# Designing a minibinder against ATP synthase subunit delta

The target is the delta subunit of ATP synthase from Bdellovibrionales. Its binding site is mostly helical, with a connecting loop, and mixes hydrophobic side chains with polar and charged ones.

Target sequence: MKKTKLAQTYSKAYYSLAMEQACIKEVLKDCNNLLALFEKEPSFLLFFDNQVSSIKKQKQALQVVLDKFSFHTVTKNFLSLLLENKRFFLIKNIISLLFLLQNEHNKILKGSVISVASLSDLEKKQLETALVDQFKANVTLEYKQDPSLAEGFIVRIAGHTLNTSFNNKIDNLNKHIKRNLSF

Starting binder, 68 residues: MSDLSEEEKEAVKARMAEILRENPDEMSDDEMRQLVRIIGRLVIEDDAFLEFMNETIDALKAEKAAAQ

Folding the sequences together gives this model.
């Protein structure tokens, strides 16, 4: 539990910094290279995972390795942080969670919208923006017309079905639905 | 990943000797040999380096024993 929770904390911080610095692709490449180095020479993990080793010596040794490879500065600083906090033993778990975070970030939710009449480009944009905000993910919507619908439109996405009406502004409709669905 | 020039390899060897000789009690024998393997396999990529540096470790241990 502590190991997994710590690894999650570090991976989220590393991921957030990489996204903020616009270098996530370089960081993911660095992580693949690190895994390859760990496999080529197992002493790499043994030396840097040692909890009783001199942190100064470990940092000096890491710099010798990093000077040969073109690792991004964010990666270098992150590895130094792990050494200083005696958390290098988490590195494989952190890398695994980082790749998982990237896969979730690239998740595209597919959905469908069924409406009586074609939605305007503005209406499509407003709907897509609201869904992106609600689900915190990119969305791809397939738009279909069904004249047999009484009115409004039906949105199906991520296992949800939203049934709305275009009698008024979307904000007013959302408030109306919220009042009727109290609890 | 580029191969190091002979000048760069010599700089790495000098840096490694400095790391090993500075405060030698901070590293166990196992740690010194692990570090030499790391640099020899990943940075220098030369088995002759491993032999040379292991002899350096042996010399450091002998110097330490004689000084005590």
């Amino acid at each position: 539990m502590k190991k997994t929770k710590l690894a999650q904390t570090y991976s989220k911080a590393y991921y957030s910094l990489a996204m903020e610095q616009a270098c996530i692709k370089e960081v993911l490449k660095d992580c693949n290279n690190l895994l390859a180095l760990f496999e080529k020479e197992p002493s790499f993990l043994l030396f840097f995972d040692n909890q009783v080793s001199s942190i100064k010596k470990q940092k000096q040794a890491l710099q010798v390795v990093l000077d040969k490879f073109s690792f991004h500065t964010v990666t270098k600083n992150f590895l130094s942080l792990l050494l200083e906090n005696k958390r290098f033993f988490l590195i494989k778990n952190i890398i695994s969670l980082l790749f998982l975070l990237q896969n979730e970030h690239n998740k595209i939710l597919k959905g469908s919208v069924i409406s009586v009449a074609s939605l305007s480009d503005l209406e499509k944009k407003q709907l897509e923006t609201a869904l992106v905000d609600q689900f915190k993910a990119n969305v791809t919507l397939e738009y279909k017309q069904d004249p047999s619908l009484a009115e409004g439109f039906i949105v199906r996405i991520a296992g949800h079905t939203l049934n709305t009406s275009f009698n008024n502004k979307i904000d007013n409709l959302n408030k109306h639905i919220k009042r009727n669905l109290s609890f | 990943m580029s191969d190091l020039s002979e000048e760069e390899k010599e700089a790495v060897k000098a840096r490694m000797a400095e790391i090993l000789r500075e405060n030698p009690d901070e590293m166990s024998d196992d740690e010194m040999r692990q570090l030499v393997r790391i640099i020899g396999r990943l940075v220098i990529e030369d088995d002759a380096f491993l032999e040379f540096m292991n002899e350096t470790i042996d010399a450091l241990k002998a110097e330490k024993a004689a000084a005590q």

All structures and binding effects here are model predictions, so experiments might show something different. Each candidate edits the reference, meaning the best design so far, and is compared with it. Residues belong to the binder unless marked as the target's.

## The binder's loops and neighbouring helices

What does E26->D do in the loop after the first helix?

Predicted affinity increases. Glutamate hydrogen-bonds to target S54 and rests against target S54 and K57. Aspartate keeps these contacts and adds a salt bridge to that lysine, probably because the shorter side chain positions its charge better. This candidate becomes the reference.

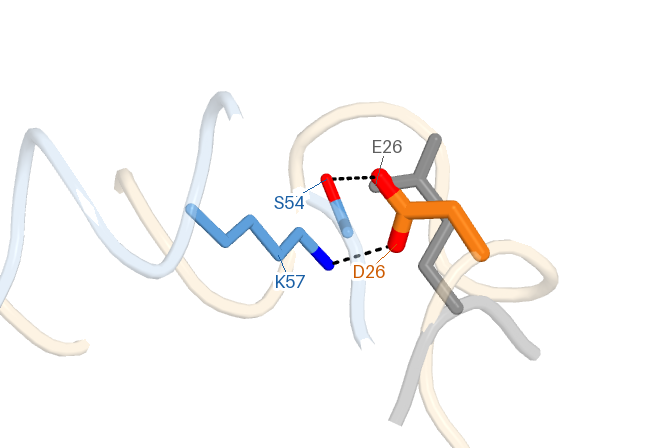
E26->D, with the old side chain in gray, the new one in orange, and target S54 and K57 in blue. Throughout, dashed lines are the polar contacts of just the one model drawn; only those that persist from model to model count as bonds in the text.

How does E22->Q/D26->N/L35->Y fare?

It is expected to be a far weaker binder, and it cannot be placed reliably on the target. In the reference, loop residues E22 and D26 pair with target K56 and K57, while L35 in the second helix lies against target F47 and A61. Lost charge or tyrosine's bulk could be responsible.

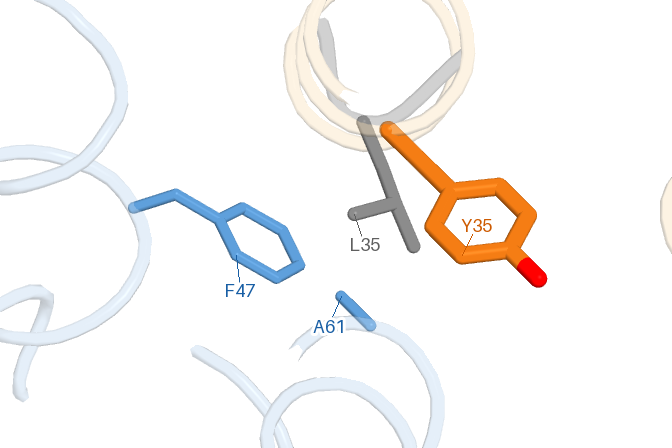
L35->Y with target F47 and A61.

What follows from M1->N/E31->H, at the N-terminus and in the second helix?

The pair is predicted to be beneficial. N1 gives up methionine's contact with target F69. H31 keeps a hydrogen bond to target S53 but loses the one to target N50, and R41 gains a backbone hydrogen bond to target K40. These contacts do not clearly explain the gain. Both edits carry forward.

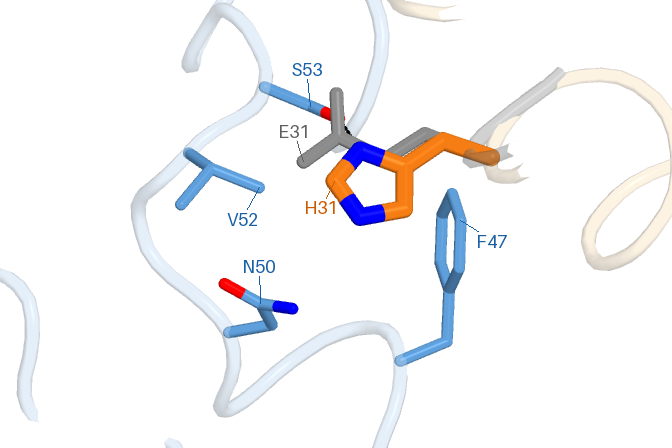
E31->H with target F47, N50, V52 and S53.

Does N1->T make a difference?

The edit is predicted to be neutral. Neither polar residue makes a lasting contact with the target, which may be why they are interchangeable. The reference keeps N1.

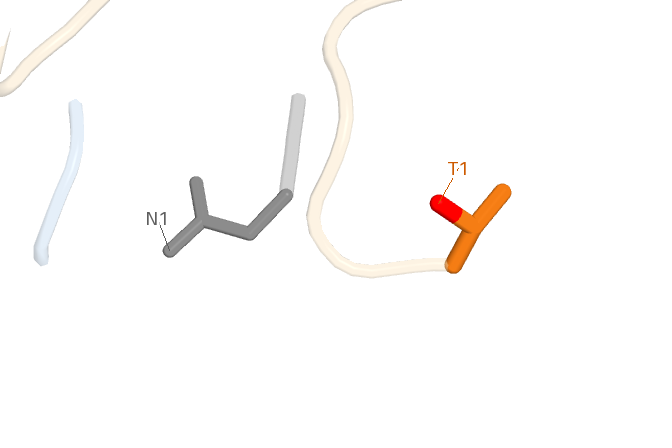
N1->T, with the old binder overlaid on the new pose and no target residue near enough to draw.

What about V12->M in the first helix?

Predicted affinity decreases, so V12 stays. Valine only grazes target V64, whereas methionine packs against it, and H31 and Q34 also gain contacts. However, M16 loses target V64 and L4 loses target K68. The longer side chain may displace a neighbour that already serves this patch.

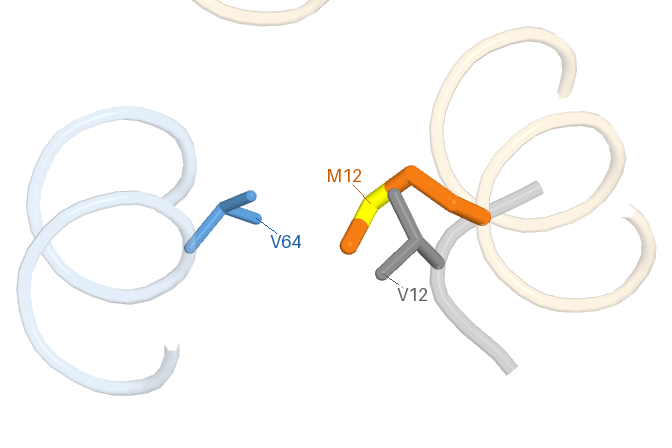
V12->M with target V64.

How does S2->P/A11->E/G40->Y, spanning the N-terminal loop and the first and second helices, compare?

The predicted effect is positive. P2 just brushes target K68, and positions 11 and 40 have no persistent target contact before or after. Elsewhere, R15 gains packing with target V64 and a salt bridge to target D67, while D26 reaches target S53. The benefit may be indirect: proline restricts a loop, and replacing glycine often steadies a helix. No single edit can be credited, and all three enter the reference.

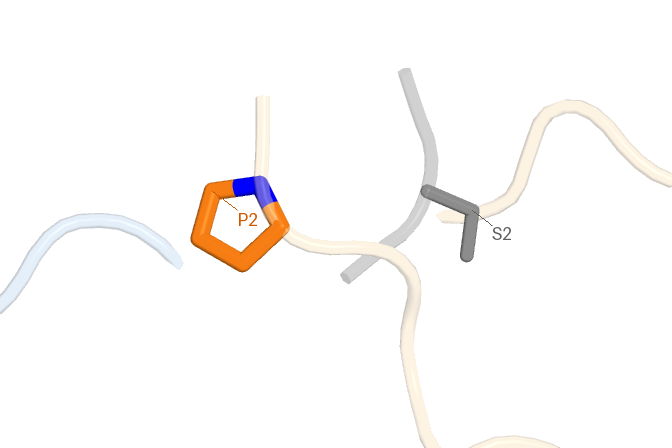
S2->P, with the old binder overlaid on the new pose and no target residue within drawing range.

## The second helix and the loop facing target K56 and K57

What happens with L42->R in the second helix?

It is predicted to diminish binding sharply, and no dependable bound arrangement emerges. Leucine nestles against target K40, E41 and F44. Although that glutamate might seem a partner for arginine, the spot probably suits a compact hydrocarbon better than a long, charged group. L42 stays.

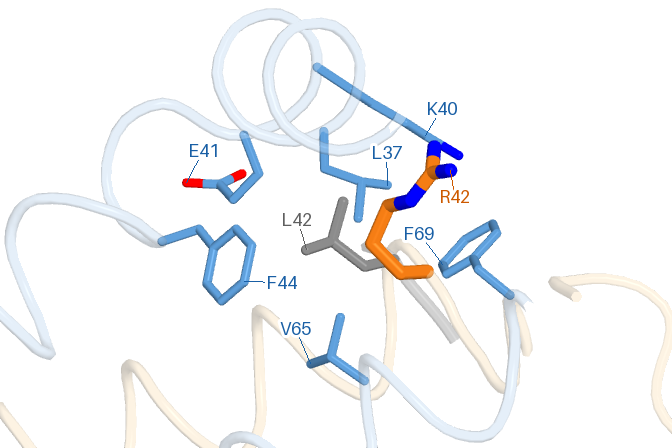
L42->R overlaid on the reference pose, with target L37, K40, E41, F44, V65 and F69.

Where does E22->R/V43->I lead?

Predicted affinity decreases greatly, and neither edit is kept. R22 replaces the salt bridge to target K56 with a like charge beside it. In the second helix, I43 still touches target V65 and K68 but loses valine's backbone hydrogen bond to the latter. Contacts from M16 and D26 also fall away. Repulsion is a plausible cause, though isoleucine may contribute.

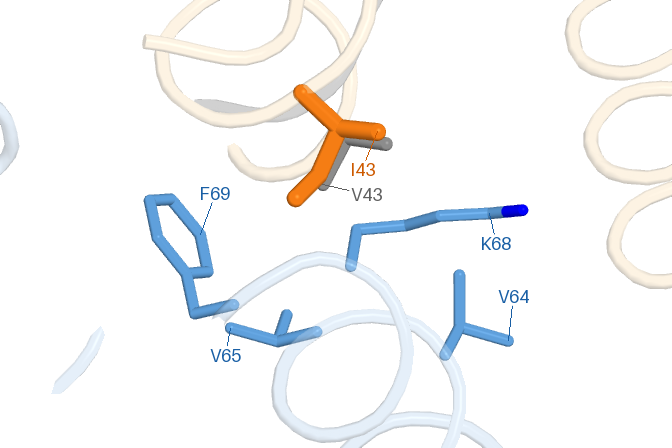
V43->I with target V64, V65, K68 and F69.

What is the effect of P2->E/D26->N/L35->G?

The combination is predicted to be strongly deleterious, and its placement is uncertain. P2 has little contact to lose, but asparagine cannot supply D26's charge to target K57. Glycine removes the side chain that meets target F47 and A61 and may also loosen the helix. The reference stands.

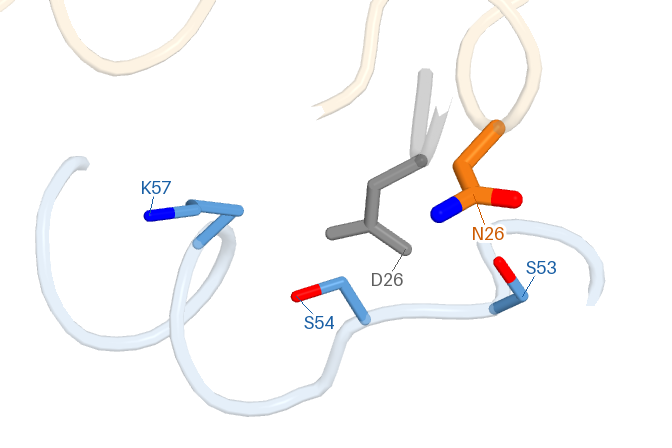
D26->N with target S53, S54 and K57.

How does E22->D perform by itself?

Predicted affinity is about the same. Aspartate preserves the salt bridge to target K56 and the backbone hydrogen bond to target K57, suggesting that either length of acid can serve here. E22 remains in the reference.

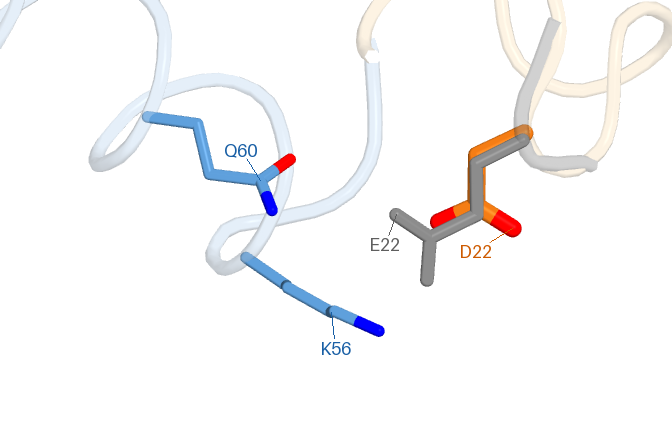
E22->D with target K56 and Q60.

What does I19->F/L20->N/E22->Q do where the first helix meets the loop?

The predicted effect is strongly negative, with no trustworthy pose to inspect. In the reference, I19 fits against target K57 and Q60, L20 skims target K57, and E22 pairs with target K56. Added bulk, a polar replacement for leucine and lost charge are all possible causes. None of the edits is adopted.

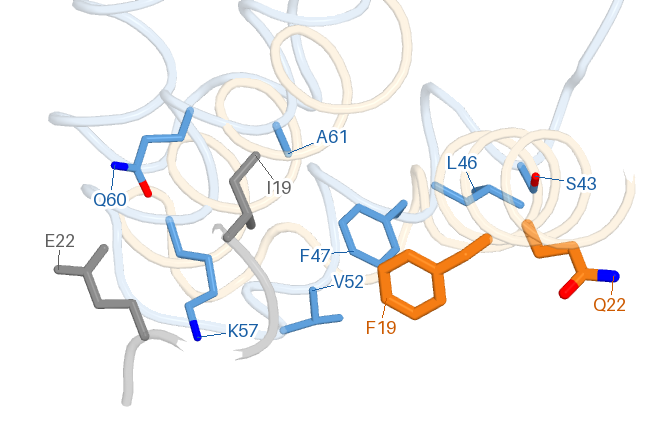
I19->F/E22->Q overlaid on the reference pose, with target residues including F47, K57, Q60 and A61.

## The surface around target F44 and F47

How does M27->Q/Q34->L/I38->A, in the loop and second helix, turn out?

This candidate is expected to be a much weaker binder and is set aside. All three original residues touch target F47, and none of their replacements does. Q27 retains target K57, L34 shifts to target S43 and L46, and A38 still meets target F44. Uncovering the target's F47 ring probably costs more than is gained from new contacts, including a salt bridge from R37 to target E41.

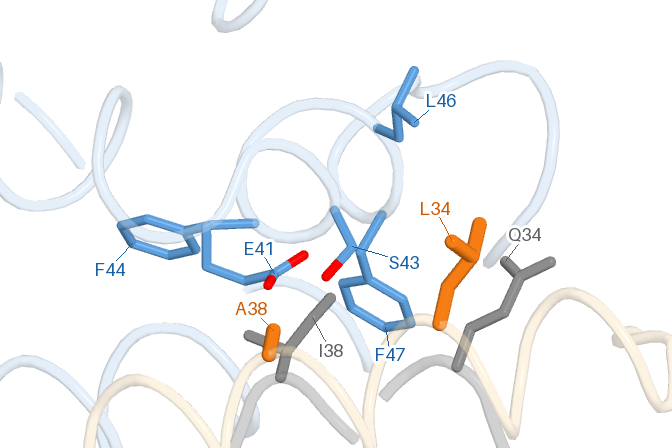
Q34->L/I38->A with target E41, S43, F44, L46 and F47.

What comes of E22->D/L35->F/E45->W?

Predicted affinity decreases steeply, leaving the reference unchanged. Here D22 lacks the salt bridge to target K56, and loop residue W45 loses glutamate's faint contact with target K40. F35 keeps leucine's partners, target F47 and A61, while M16 and R41 lose packing. Since E22->D alone is predicted to be neutral, the aromatic edits or their combination with it are the likelier cause.

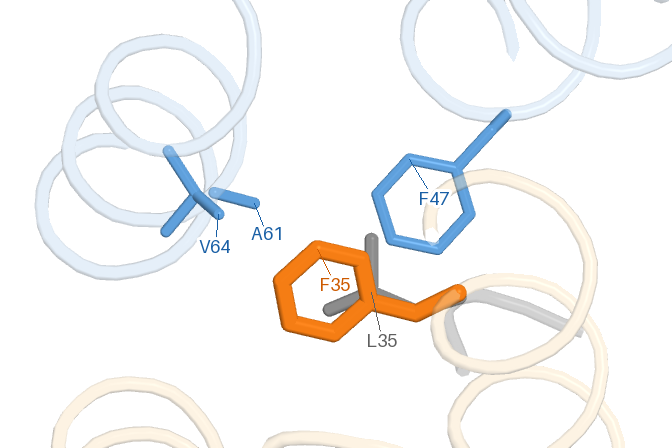
L35->F with target F47, A61 and V64.

How does the site respond to L35->I/L42->F?

The pair is predicted to diminish binding greatly, so both leucines stay. I35 still meets target F47 and A61, and F42 adds target L37 and F69 to leucine's partners. L20 and H31 gain hydrogen bonds, but D26 and M27 lose contacts around target S53 and S54. The new shapes may shift the binder at the loop's expense.

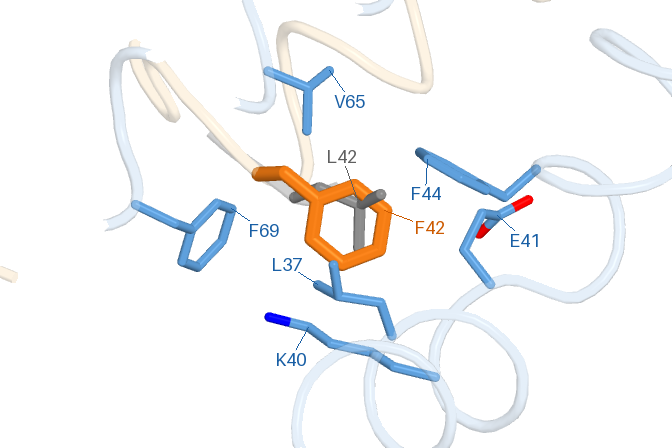
L42->F with target L37, K40, E41, F44, V65 and F69.

And L4->M/L35->I/L42->K?

It is expected to be a far weaker binder, and its bound position is unresolved. The edits alter N-terminal L4, which leans on target K68, and both interface leucines of the second helix. A charge beside target F44 would echo L42->R, though lysine is not tested alone. The reference holds.

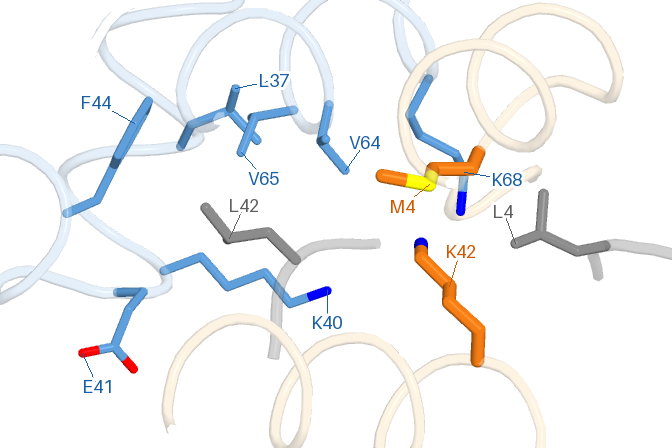
L4->M/L42->K overlaid on the reference pose, with target residues including K40, E41, F44 and K68.

What does H31->N/R41->N/L42->Y do along the second helix?

It is predicted to be highly deleterious and is not retained. N31 trades packing against target V52 for hydrogen bonds to target N50 and S53. Y42 packs more widely than leucine and hydrogen-bonds to the backbone of target L37 and E41. However, N41 loses arginine's salt bridge to target E41, and L4 and D26 lose contacts. The new hydrogen bonds apparently do not compensate.

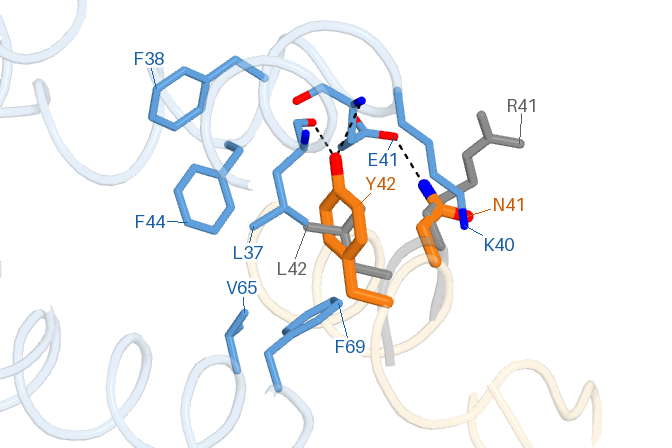
R41->N/L42->Y with target residues including L37, K40, E41, F44 and F69.

## The patches around target V64 and K57

What results from V43->K?

The predicted effect is strongly negative, and the binder has no well-defined place on the target. Valine sits against target V65 and K68, so lysine would probably bring its charge next to both a hydrophobic residue and another positive charge. V43 stays.

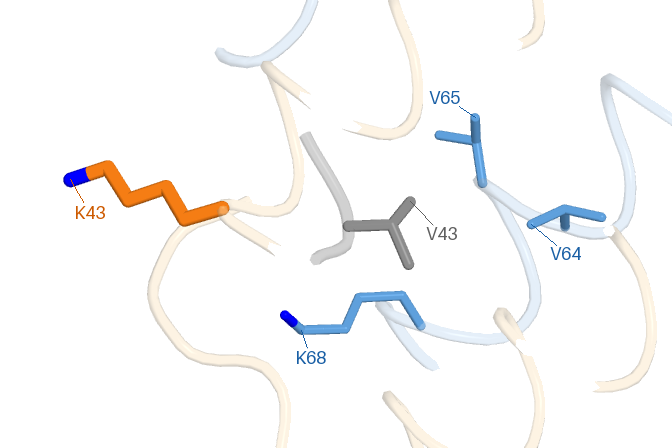
V43->K overlaid on the reference pose, with target V64, V65 and K68.

How does R15->V/M27->R compare with the reference?

Predicted affinity decreases by a wide margin, and neither edit is kept. V15 loses the salt bridge to target D67 and scarcely reaches target V64. R27 gives up methionine's packing with target F47 and S53 and only grazes target K57. Backbone hydrogen bonds from I19, E22 and N23 to that lysine also disappear, perhaps because arginine unsettles the loop.

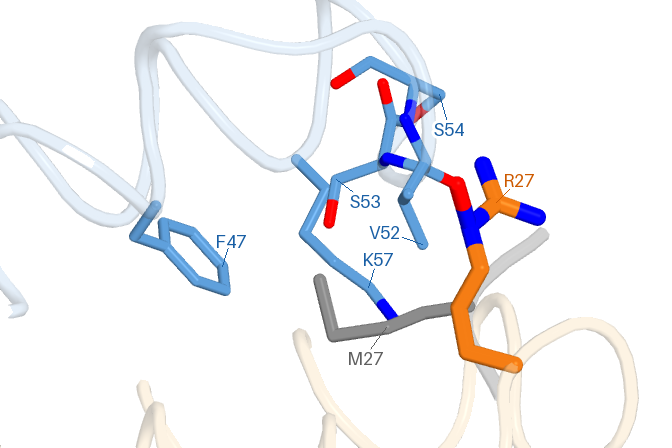
M27->R with target F47, V52, S53, S54 and K57.

## The whole interface

The best design carries M1->N/S2->P/A11->E/E26->D/E31->H/G40->Y. It is expected to be a far stronger binder than the start, and its interface is modelled with confidence.

Final sequence: NPDLSEEEKEEVKARMAEILRENPDDMSDDHMRQLVRIIYRLVIEDDAFLEFMNETIDALKAEKAAAQ

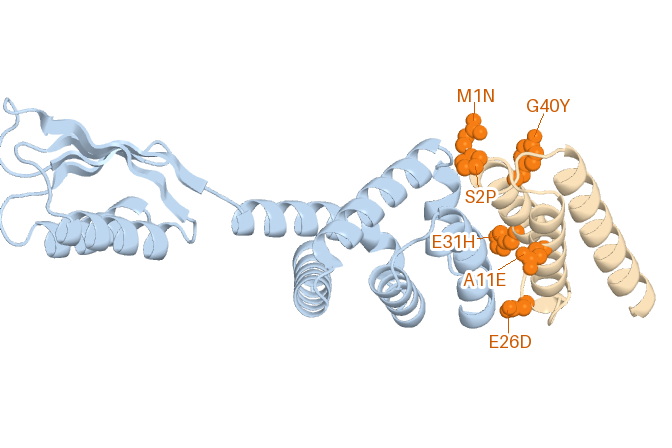
The final complex, with the target in pale blue, the binder in pale orange, and side chains that differ from the start as orange spheres.

The predictions favor a hydrophobic centre built from nonaromatic side chains: M27, L35 and I38, joined by polar Q34, around target F47; L42 beside target F44; and V43 against target V65 and K68. M16 and I39 cover target V64, where V12 is preferred to methionine.

Around this centre they favor complementary charges: aspartate at 26 for target K57, either acid at 22 for target K56, and arginines at 15 and 41 for target D67 and E41. Support for the arginines, M27, L35 and I38 comes from contacts and combined edits only. Likewise, N1 with H31, and P2 with E11 and Y40, are favored as groups.

The clearest thing to avoid is positive charge at 42 or 43. Combinations that remove the loop's negative charges, uncover target F47 or put aromatic rings at 35 or 42 are also predicted to diminish binding, even when they add contacts locally.